# Fitting a nanobody to the strand and helices of a putative nuclease

This site posed a mixed chemical problem: a binder had to pair with an exposed strand edge and cover nonpolar side chains while accommodating the lysines and arginine around them. The target was a putative pre-16S rRNA nuclease from Candidatus Woesebacteria, possibly a single domain of it, and the binder was a nanobody. All structures and outcomes here were computed, and none was measured.

Target sequence: MKILGVDYGRKKIGLALAEGPLAEPFLVVRGKSPEELKRKVAQIVEKEAIDKIVMGISEGEMAKETKIFGESLKRKLNIPLEFFDETLTSQDATHLSILAGVKRQKRKSFEDAYAASLMLQSYLERSQNV

Starting nanobody: QVQLQESGGGLVQAGGSLRLSCAASGNISNIVIMGWYRQAPGKERELVASIAVNGGTAYADSVKGRFTISRDNAKNTVYLQMNSLKPEDTAVYYCAALLMEPEDGDPDIERITYYWGQGTQVTVSS

Here is the predicted structure of the unmutated complex.
């Protein structure tokens, strides 16, 4: 079962992939608009034969935009898409400190994919306990 | 293609120190982060420490204050100085390099690729 983790942003989306119990940073996708980003993500989902999407959602202004994007993507792709609350936990706080060492302007792409991988990993661990 | 060669593992008594080395070779220009992971028997592989190409570092909580990651840019080598070792630090330690490259020639899609070393055993006896 292939699960795609998504960390949404207006111009840049971080992607993580899980084919088993481990989530890894996978791709970073750039686009000029939500529609361009949706098209590119949909192409990746088809190319990689993704079975399920998990979208990270957190508190703040981006939560509304993330939900709108996720709902639109769900309608386009017709595969399971679940929102996962990634509000900081002790695990998330530890992993966010890893990103502090990377210069934001030059390596910002990694930040998004790594954040997606941390979110997806938390999802997998909680799902295994249900 | 990146090759990672680890060294410096071994057997040490609790409270002792070891220094791991990881030399990177091959097409290393796209490396953005190097780091150390460890895997104890029956456990998942976990991050120990990482260092970004710009020098920023991060550590797992379990090793903060005891382990130090550093980089020798001239040798393309990353070191992990492990002090105050405990039996629970016993694991296979893997060097990893993370690269970012365009996917299928598309500059708007970057692929993140991990390369792994073969692992080096660290055993801490009580």

Numbering is sequential along each chain, without an antibody scheme. Initially, the nanobody's CDR3 loop paired its backbone with target Phe26, Val28 and Arg30, while CDR1 and CDR2 lay against target Ile98, Val102 and Phe110. Every mutation was made in the nanobody, and each design was compared with the baseline, the best design up to that point.

## CDR3 between strand and helix

Incorporating V53D and L98G was predicted to boost affinity, and this design became the baseline. In CDR2, Val53 had made no stable contact, and Asp53 only grazed target Phe110. In CDR3, Gly98 gave up the leucine's packing on that ring. The pose shifted, bringing binder Val32 onto target Phe110 and binder Tyr37 into a hydrogen bond with target Glu24. That rearrangement may explain the gain, but neither mutation could be credited alone.

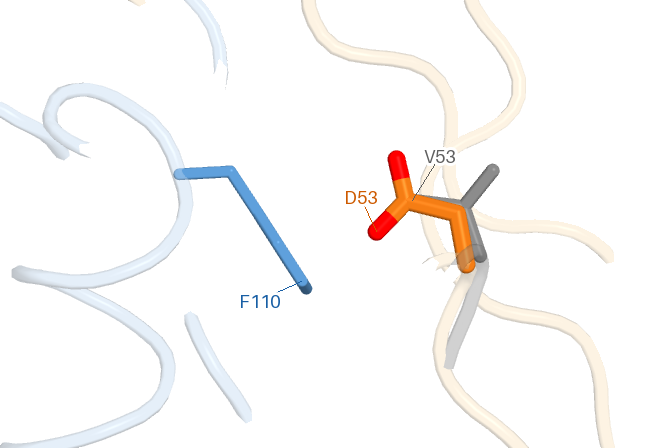
V53D near target Phe110, with the old binder laid onto the new pose, the old side chain gray, the new one orange and target residues blue. Here and below, any dashes link polar atoms that lie close in one sampled model; the description keeps to bonds found in a majority of the models.

Introduced into the baseline, G98L and I112F produced a gain in predicted binding, and both were carried forward. The restored Leu98 packed on target Pro25. In CDR3, Ile112 had contacted target Pro25, Phe26 and Phe110; Phe112 also reached Leu27, Val28 and Ala113, keeping the backbone hydrogen bond to Phe26. The pose moved again. A broad aromatic ring plausibly filled the nonpolar space between strand and helix better, although the leucine may have contributed.

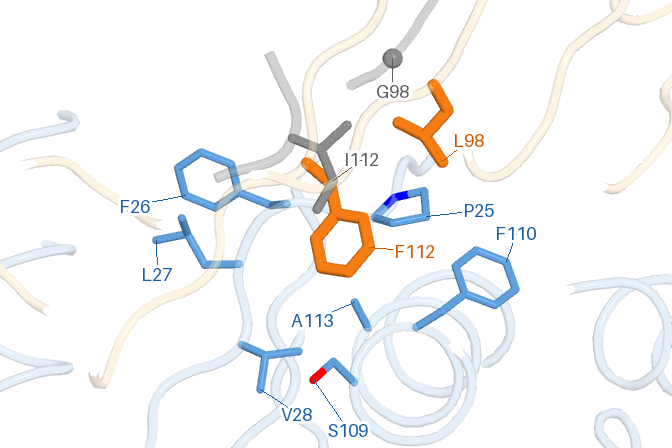
I112F and G98L with target Pro25 through Val28, Phe110 and Ala113.

In silico, L98F with I109K lowered affinity sharply, so the baseline stood. Phe98 lost the leucine's contact with target Pro25. In CDR3, Ile109 had covered target Leu27 and Val29, whereas Lys109 lay on Leu27 and Ile44, close to Lys47. Lost packing and repulsion between the lysines were both plausible costs.

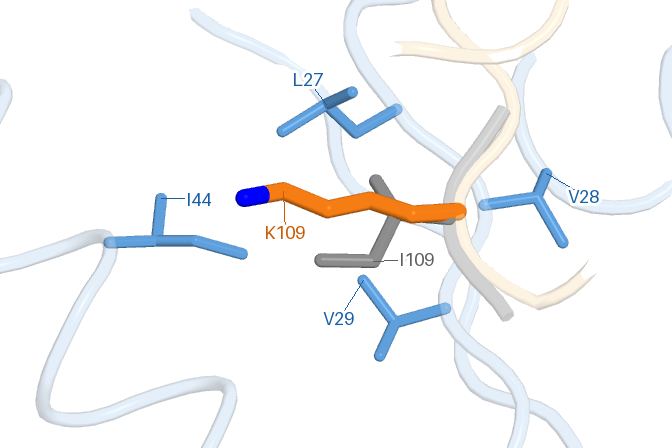
I109K with target Leu27, Val28, Val29 and Ile44.

The call for S50G with F112Q was that predicted binding was far down. CDR2 position 50 only brushed target Ile98 with either residue. Gln112 kept the backbone pairing and the contact with target Ala113, and hydrogen-bonded to the backbone of target Ser109, but the rest of the ring's packing vanished. A polar amide seemed a poor substitute on so greasy a surface.

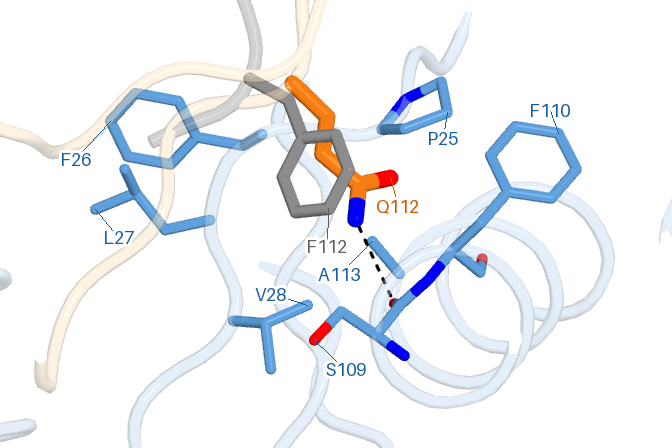
F112Q with target Pro25 through Val28, Ser109, Phe110 and Ala113.

The variant carrying V32I and F112S gave a large predicted affinity loss. In CDR1, Ile32 packed on target Lys106 and Phe110 as valine had. Ser112 hydrogen-bonded to the target backbone at Pro25 and Phe26 but provided none of the ring's packing, again suggesting that hydrogen bonds could not replace nonpolar bulk here.

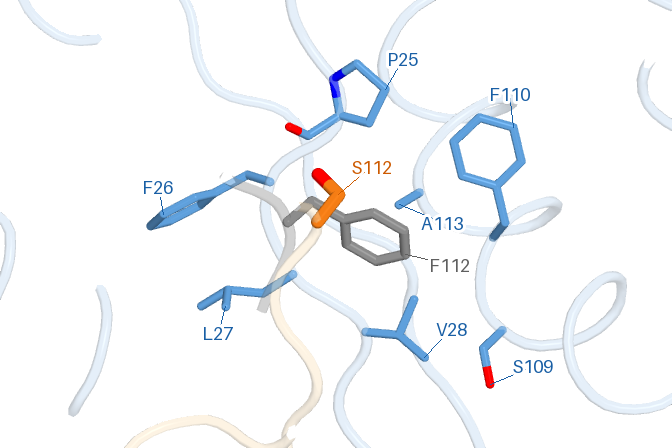
F112S with target Pro25 through Val28, Phe110 and Ala113.

## The helical face and the strand edge

The design with V32M, A58T and D106Q looked like neither a better nor a worse binder in the prediction, and was not adopted. Met32 added target Val102 to the valine's contacts. In CDR2, Ala58 had packed on target Ile98; Thr58 also reached Thr94 and Ser97 and formed hydrogen bonds. In CDR3, Gln106 lost the aspartate's faint contact with target Lys40. Elsewhere, CDR1 lost backbone hydrogen bonds to target Lys106, so gains and losses may have cancelled.

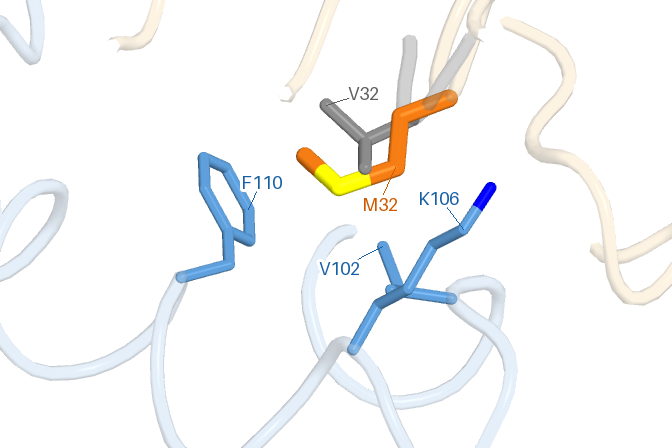
V32M with target Val102, Lys106 and Phe110.

Incorporating N54E, G55L and R111Q was predicted to reduce affinity greatly. In CDR2, Glu54 kept the asparagine's contacts with target Gly101 and added packing on Lys103, while Leu55, like glycine, scarcely met Gly101. In CDR3, Gln111 stayed on target Leu27 and removed the arginine's positive charge from beside target Lys47. Binder Ile33 left target Ile98, but these contacts hardly explained so large a loss.

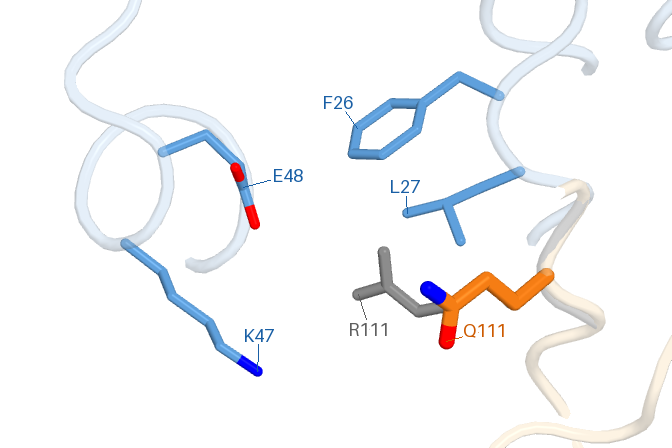
R111Q with target Phe26, Leu27, Lys47 and Glu48.

Introduced into the baseline, A52T and F112I produced a large loss in predicted binding. In CDR2, Ala52 had nestled against target Ile98, Gly101 and Val102; Thr52 held none of them, and the pose shifted. Ile112 lost the ring's reach to target Leu27, Val28 and Ala113. A branched residue may have been too bulky at 52, or isoleucine too small at 112, or both.

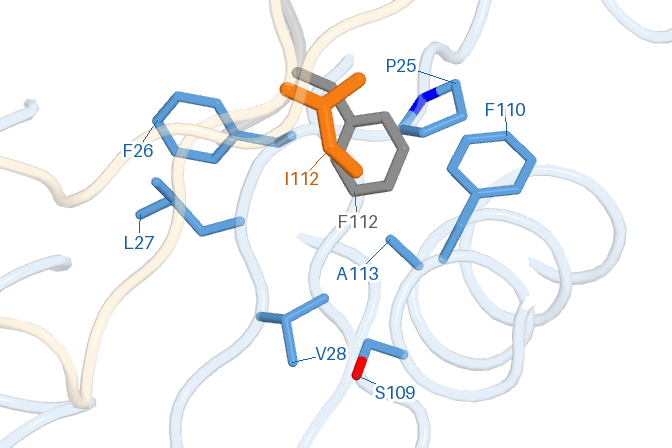
F112I with target Pro25 through Val28, Phe110 and Ala113.

In silico, L98F with R111K lowered affinity steeply. Lys111 preserved the arginine's packing on target Leu27 and no longer sat close to target Lys47. Phe98 again failed to replace the leucine's contact with target Pro25, and binder Val32 left target Phe110. The recurrence suggested that a rigid ring fitted position 98 poorly, though L98F was never tested alone.

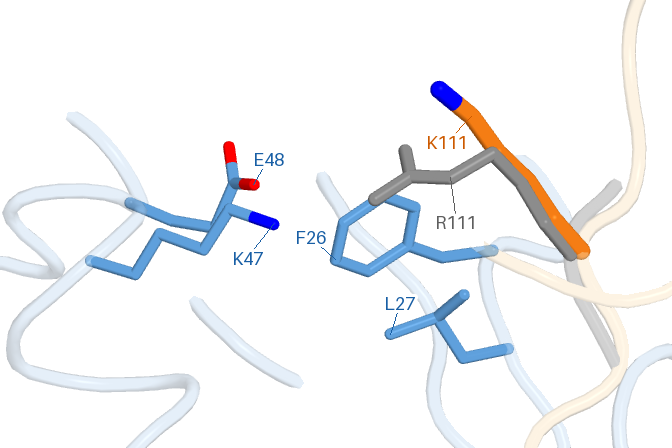
R111K with target Phe26, Leu27, Lys47 and Glu48.

For V32I with E110V, the call was that predicted binding was up, and this became the baseline. Ile32 retained the valine's contacts with target Lys106 and Phe110. In CDR3, Val110 kept the backbone hydrogen bond to target Val28 but surrendered the glutamate's salt bridge to Arg30 and hydrogen bond to Ser109. Binder Ile33 and Asn54 gained packing on target Val102. Valine favors strand conformations, which may have outweighed the polar contacts. The gain also implicated F112S in the earlier loss involving V32I.

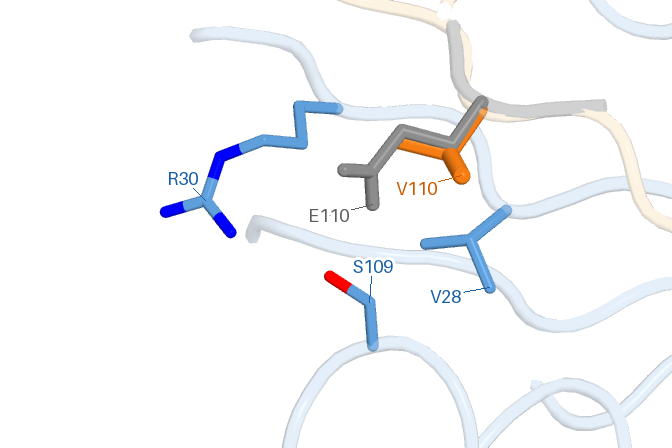
E110V with target Val28, Arg30 and Ser109.

## CDR2 and the lysine-rich rim

The variant combining S50T, N54T and I109T gave a predicted affinity gain, and all three mutations were kept. Thr50 packed on target Ile98, which serine had only grazed, plausibly through its extra methyl group. Thr54 lost the asparagine's hydrogen bond to target Ala100 but kept those to Gly101, along with packing on Gly101, Val102 and Lys103. Thr109 covered target Leu27 and Val29 as isoleucine had. The gain came despite binder Glu103 losing its salt bridge to target Lys47 and binder Asp108 its backbone bond to target Arg30.

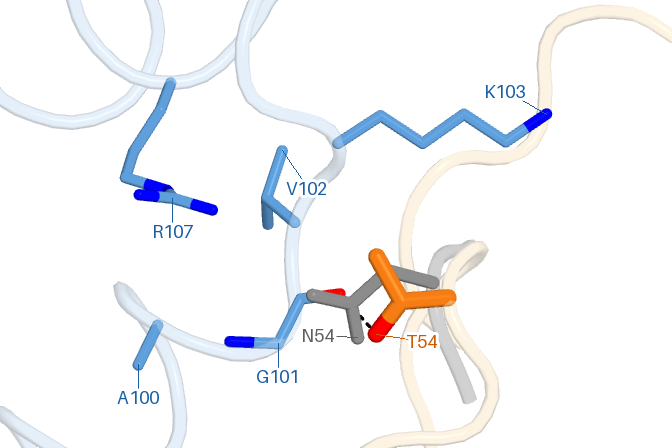
N54T with target Ala100, Gly101, Val102 and Lys103.

The design with D53T and F112L looked, in the model, like a far worse binder than the baseline. By now Asp53 packed on target Lys103, hydrogen-bonded to its backbone and formed a salt bridge with target Lys106. Thr53 did none of this. Leu112 gained target Leu27 but lost the ring's contacts with Ser109 and Ala113. Either mutation could have been costly.

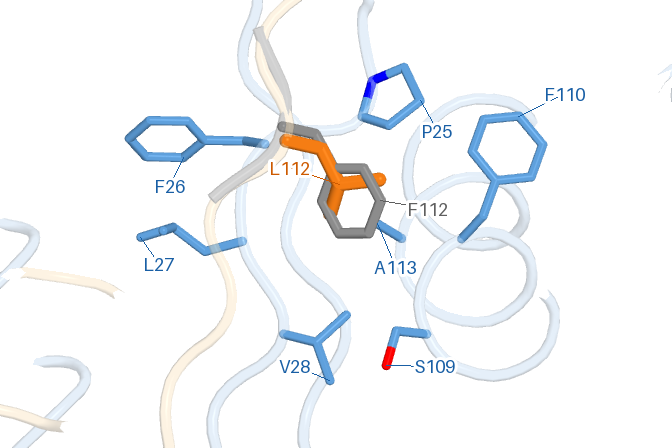
F112L with target Pro25 through Val28, Ser109, Phe110 and Ala113.

Incorporating D53E and D108L was predicted to reduce affinity. Glu53 preserved the aspartate's interactions, including the salt bridge, and added a backbone bond to target Gly101. In CDR3, Leu108 merely skimmed the target strand, as aspartate had, and no longer approached target Lys40. Binder Ile33 and Ala52 came off target Val102, and binder Thr54 off target Lys103, so the longer acid may have displaced its neighbors.

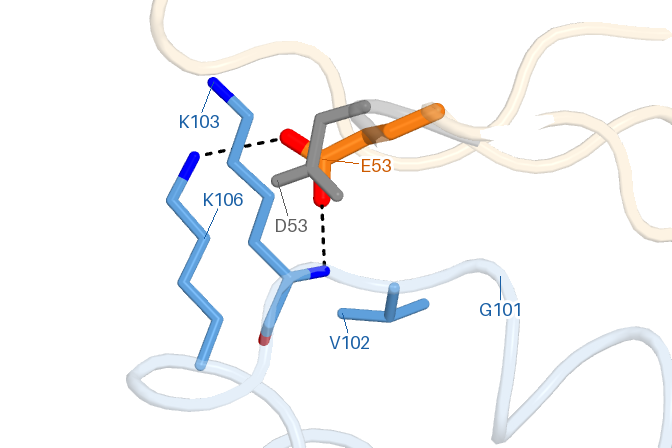
D53E with target Gly101, Val102, Lys103 and Lys106.

Introduced into the baseline, T50I and D53F produced a severe loss in predicted binding. Ile50 packed on target Ile98 as threonine had. Phe53 lay against target Lys103 and made a backbone bond to Gly101, but lost the hydrogen bond to Lys103 and the salt bridge to Lys106. Neighboring packing on target Val102 also disappeared. An uncharged ring seemed ill suited to this positive rim.

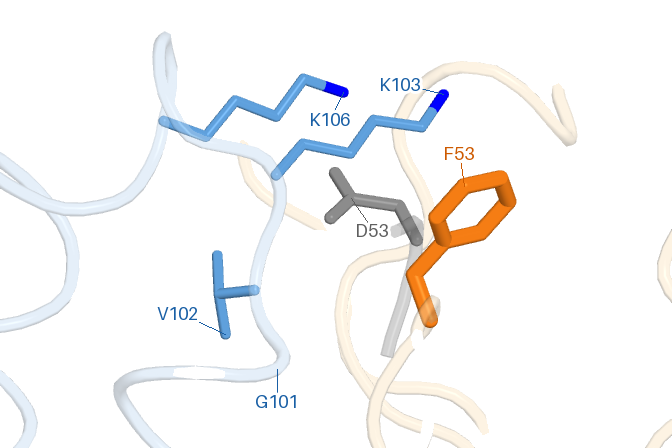
D53F with target Gly101, Val102, Lys103 and Lys106.

In silico, Y59K with M100L lowered affinity substantially. In CDR2, Lys59 kept the tyrosine's backbone hydrogen bond to target Thr94, and in CDR3, Leu100 packed on target Lys106 as methionine had. However, binder Asp53 lost its salt bridge to that lysine, and binder Tyr114 left target Pro25. The damage therefore appeared indirect.

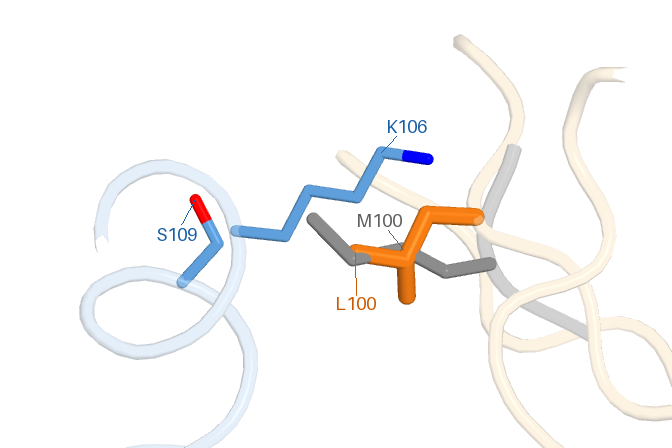
M100L with target Lys106 and Ser109.

The call for T50S with T54G was that predicted binding was down. Ser50 reduced the packing on target Ile98 to a graze. Gly54 retained the backbone pairing with target Gly101 but lost the threonine's additional hydrogen bond and its packing on Gly101, Val102 and Lys103. Together, the two threonine side chains seemed to do useful work.

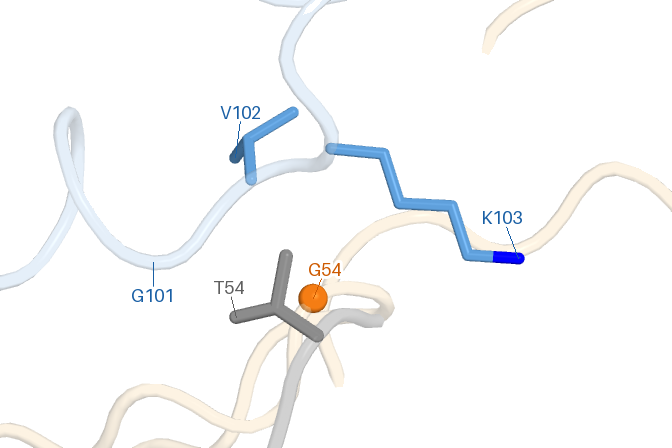
T54G with target Gly101, Val102 and Lys103.

The variant with D53I and L98M gave a large predicted affinity loss. Met98 added target Pro25 to the leucine's contact with target Phe110. Ile53 still packed on target Lys103 but lacked the aspartate's hydrogen bond and salt bridge, and binder Ile33 and Ala52 again left target Val102. Extra packing at 98 apparently could not compensate.

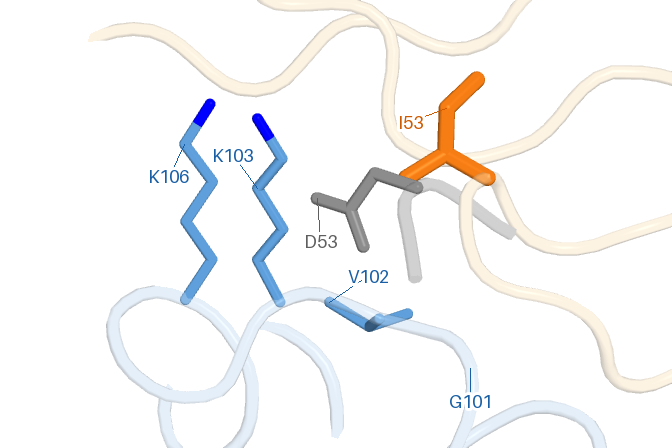
D53I with target Gly101, Val102, Lys103 and Lys106.

## The assembled interface

The best design overall was the baseline established by S50T, N54T and I109T, which also carried V32I, V53D, E110V and I112F. It was predicted to bind far better than the starting nanobody, with a confidently modelled interface.

Final nanobody: QVQLQESGGGLVQAGGSLRLSCAASGNISNIIIMGWYRQAPGKERELVATIADTGGTAYADSVKGRFTISRDNAKNTVYLQMNSLKPEDTAVYYCAALLMEPEDGDPDTVRFTYYWGQGTQVTVSS

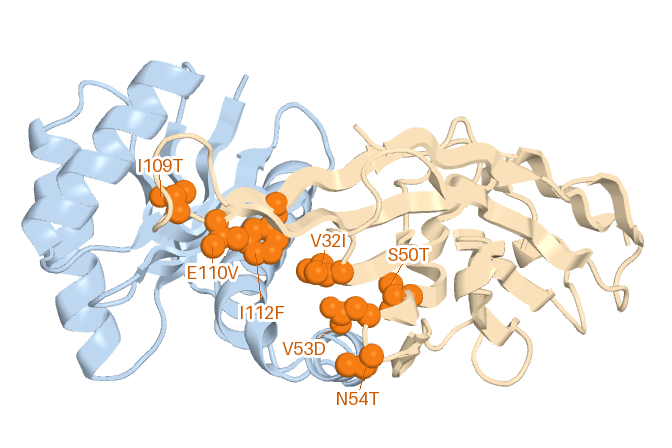
The final complex, with the target pale blue, the binder pale orange and side chains that differ from the start as orange spheres.

Along the strand, the predictions favored backbone pairing of binder positions 110 and 112 with target Val28 and Phe26. They preferred phenylalanine at 112, spanning target Pro25, Phe110 and Ala113; every design that replaced it with a smaller or polar residue fared far worse. Valine suited binder position 110 even without a salt bridge, and threonine sufficed at 109 to cover target Leu27 and Val29.

Across the helical face, they favored aliphatic residues at binder positions 32, 33 and 98 around target Phe110, a small alanine at 52, and threonines at 50 and 54 against target Ile98 and Gly101 through Lys103. At binder position 53 they preferred the short, charged aspartate, paired with target Lys106. Designs with glutamate there lost ground, and those replacing it with an uncharged residue lost more.

The predictions also argued against phenylalanine at binder position 98, lysine at 109 near target Lys47, and changes that pulled CDR1 and CDR2 off target Val102. Because mutations always came in combination, the preferences that recurred, at binder positions 53 and 112, were the best supported.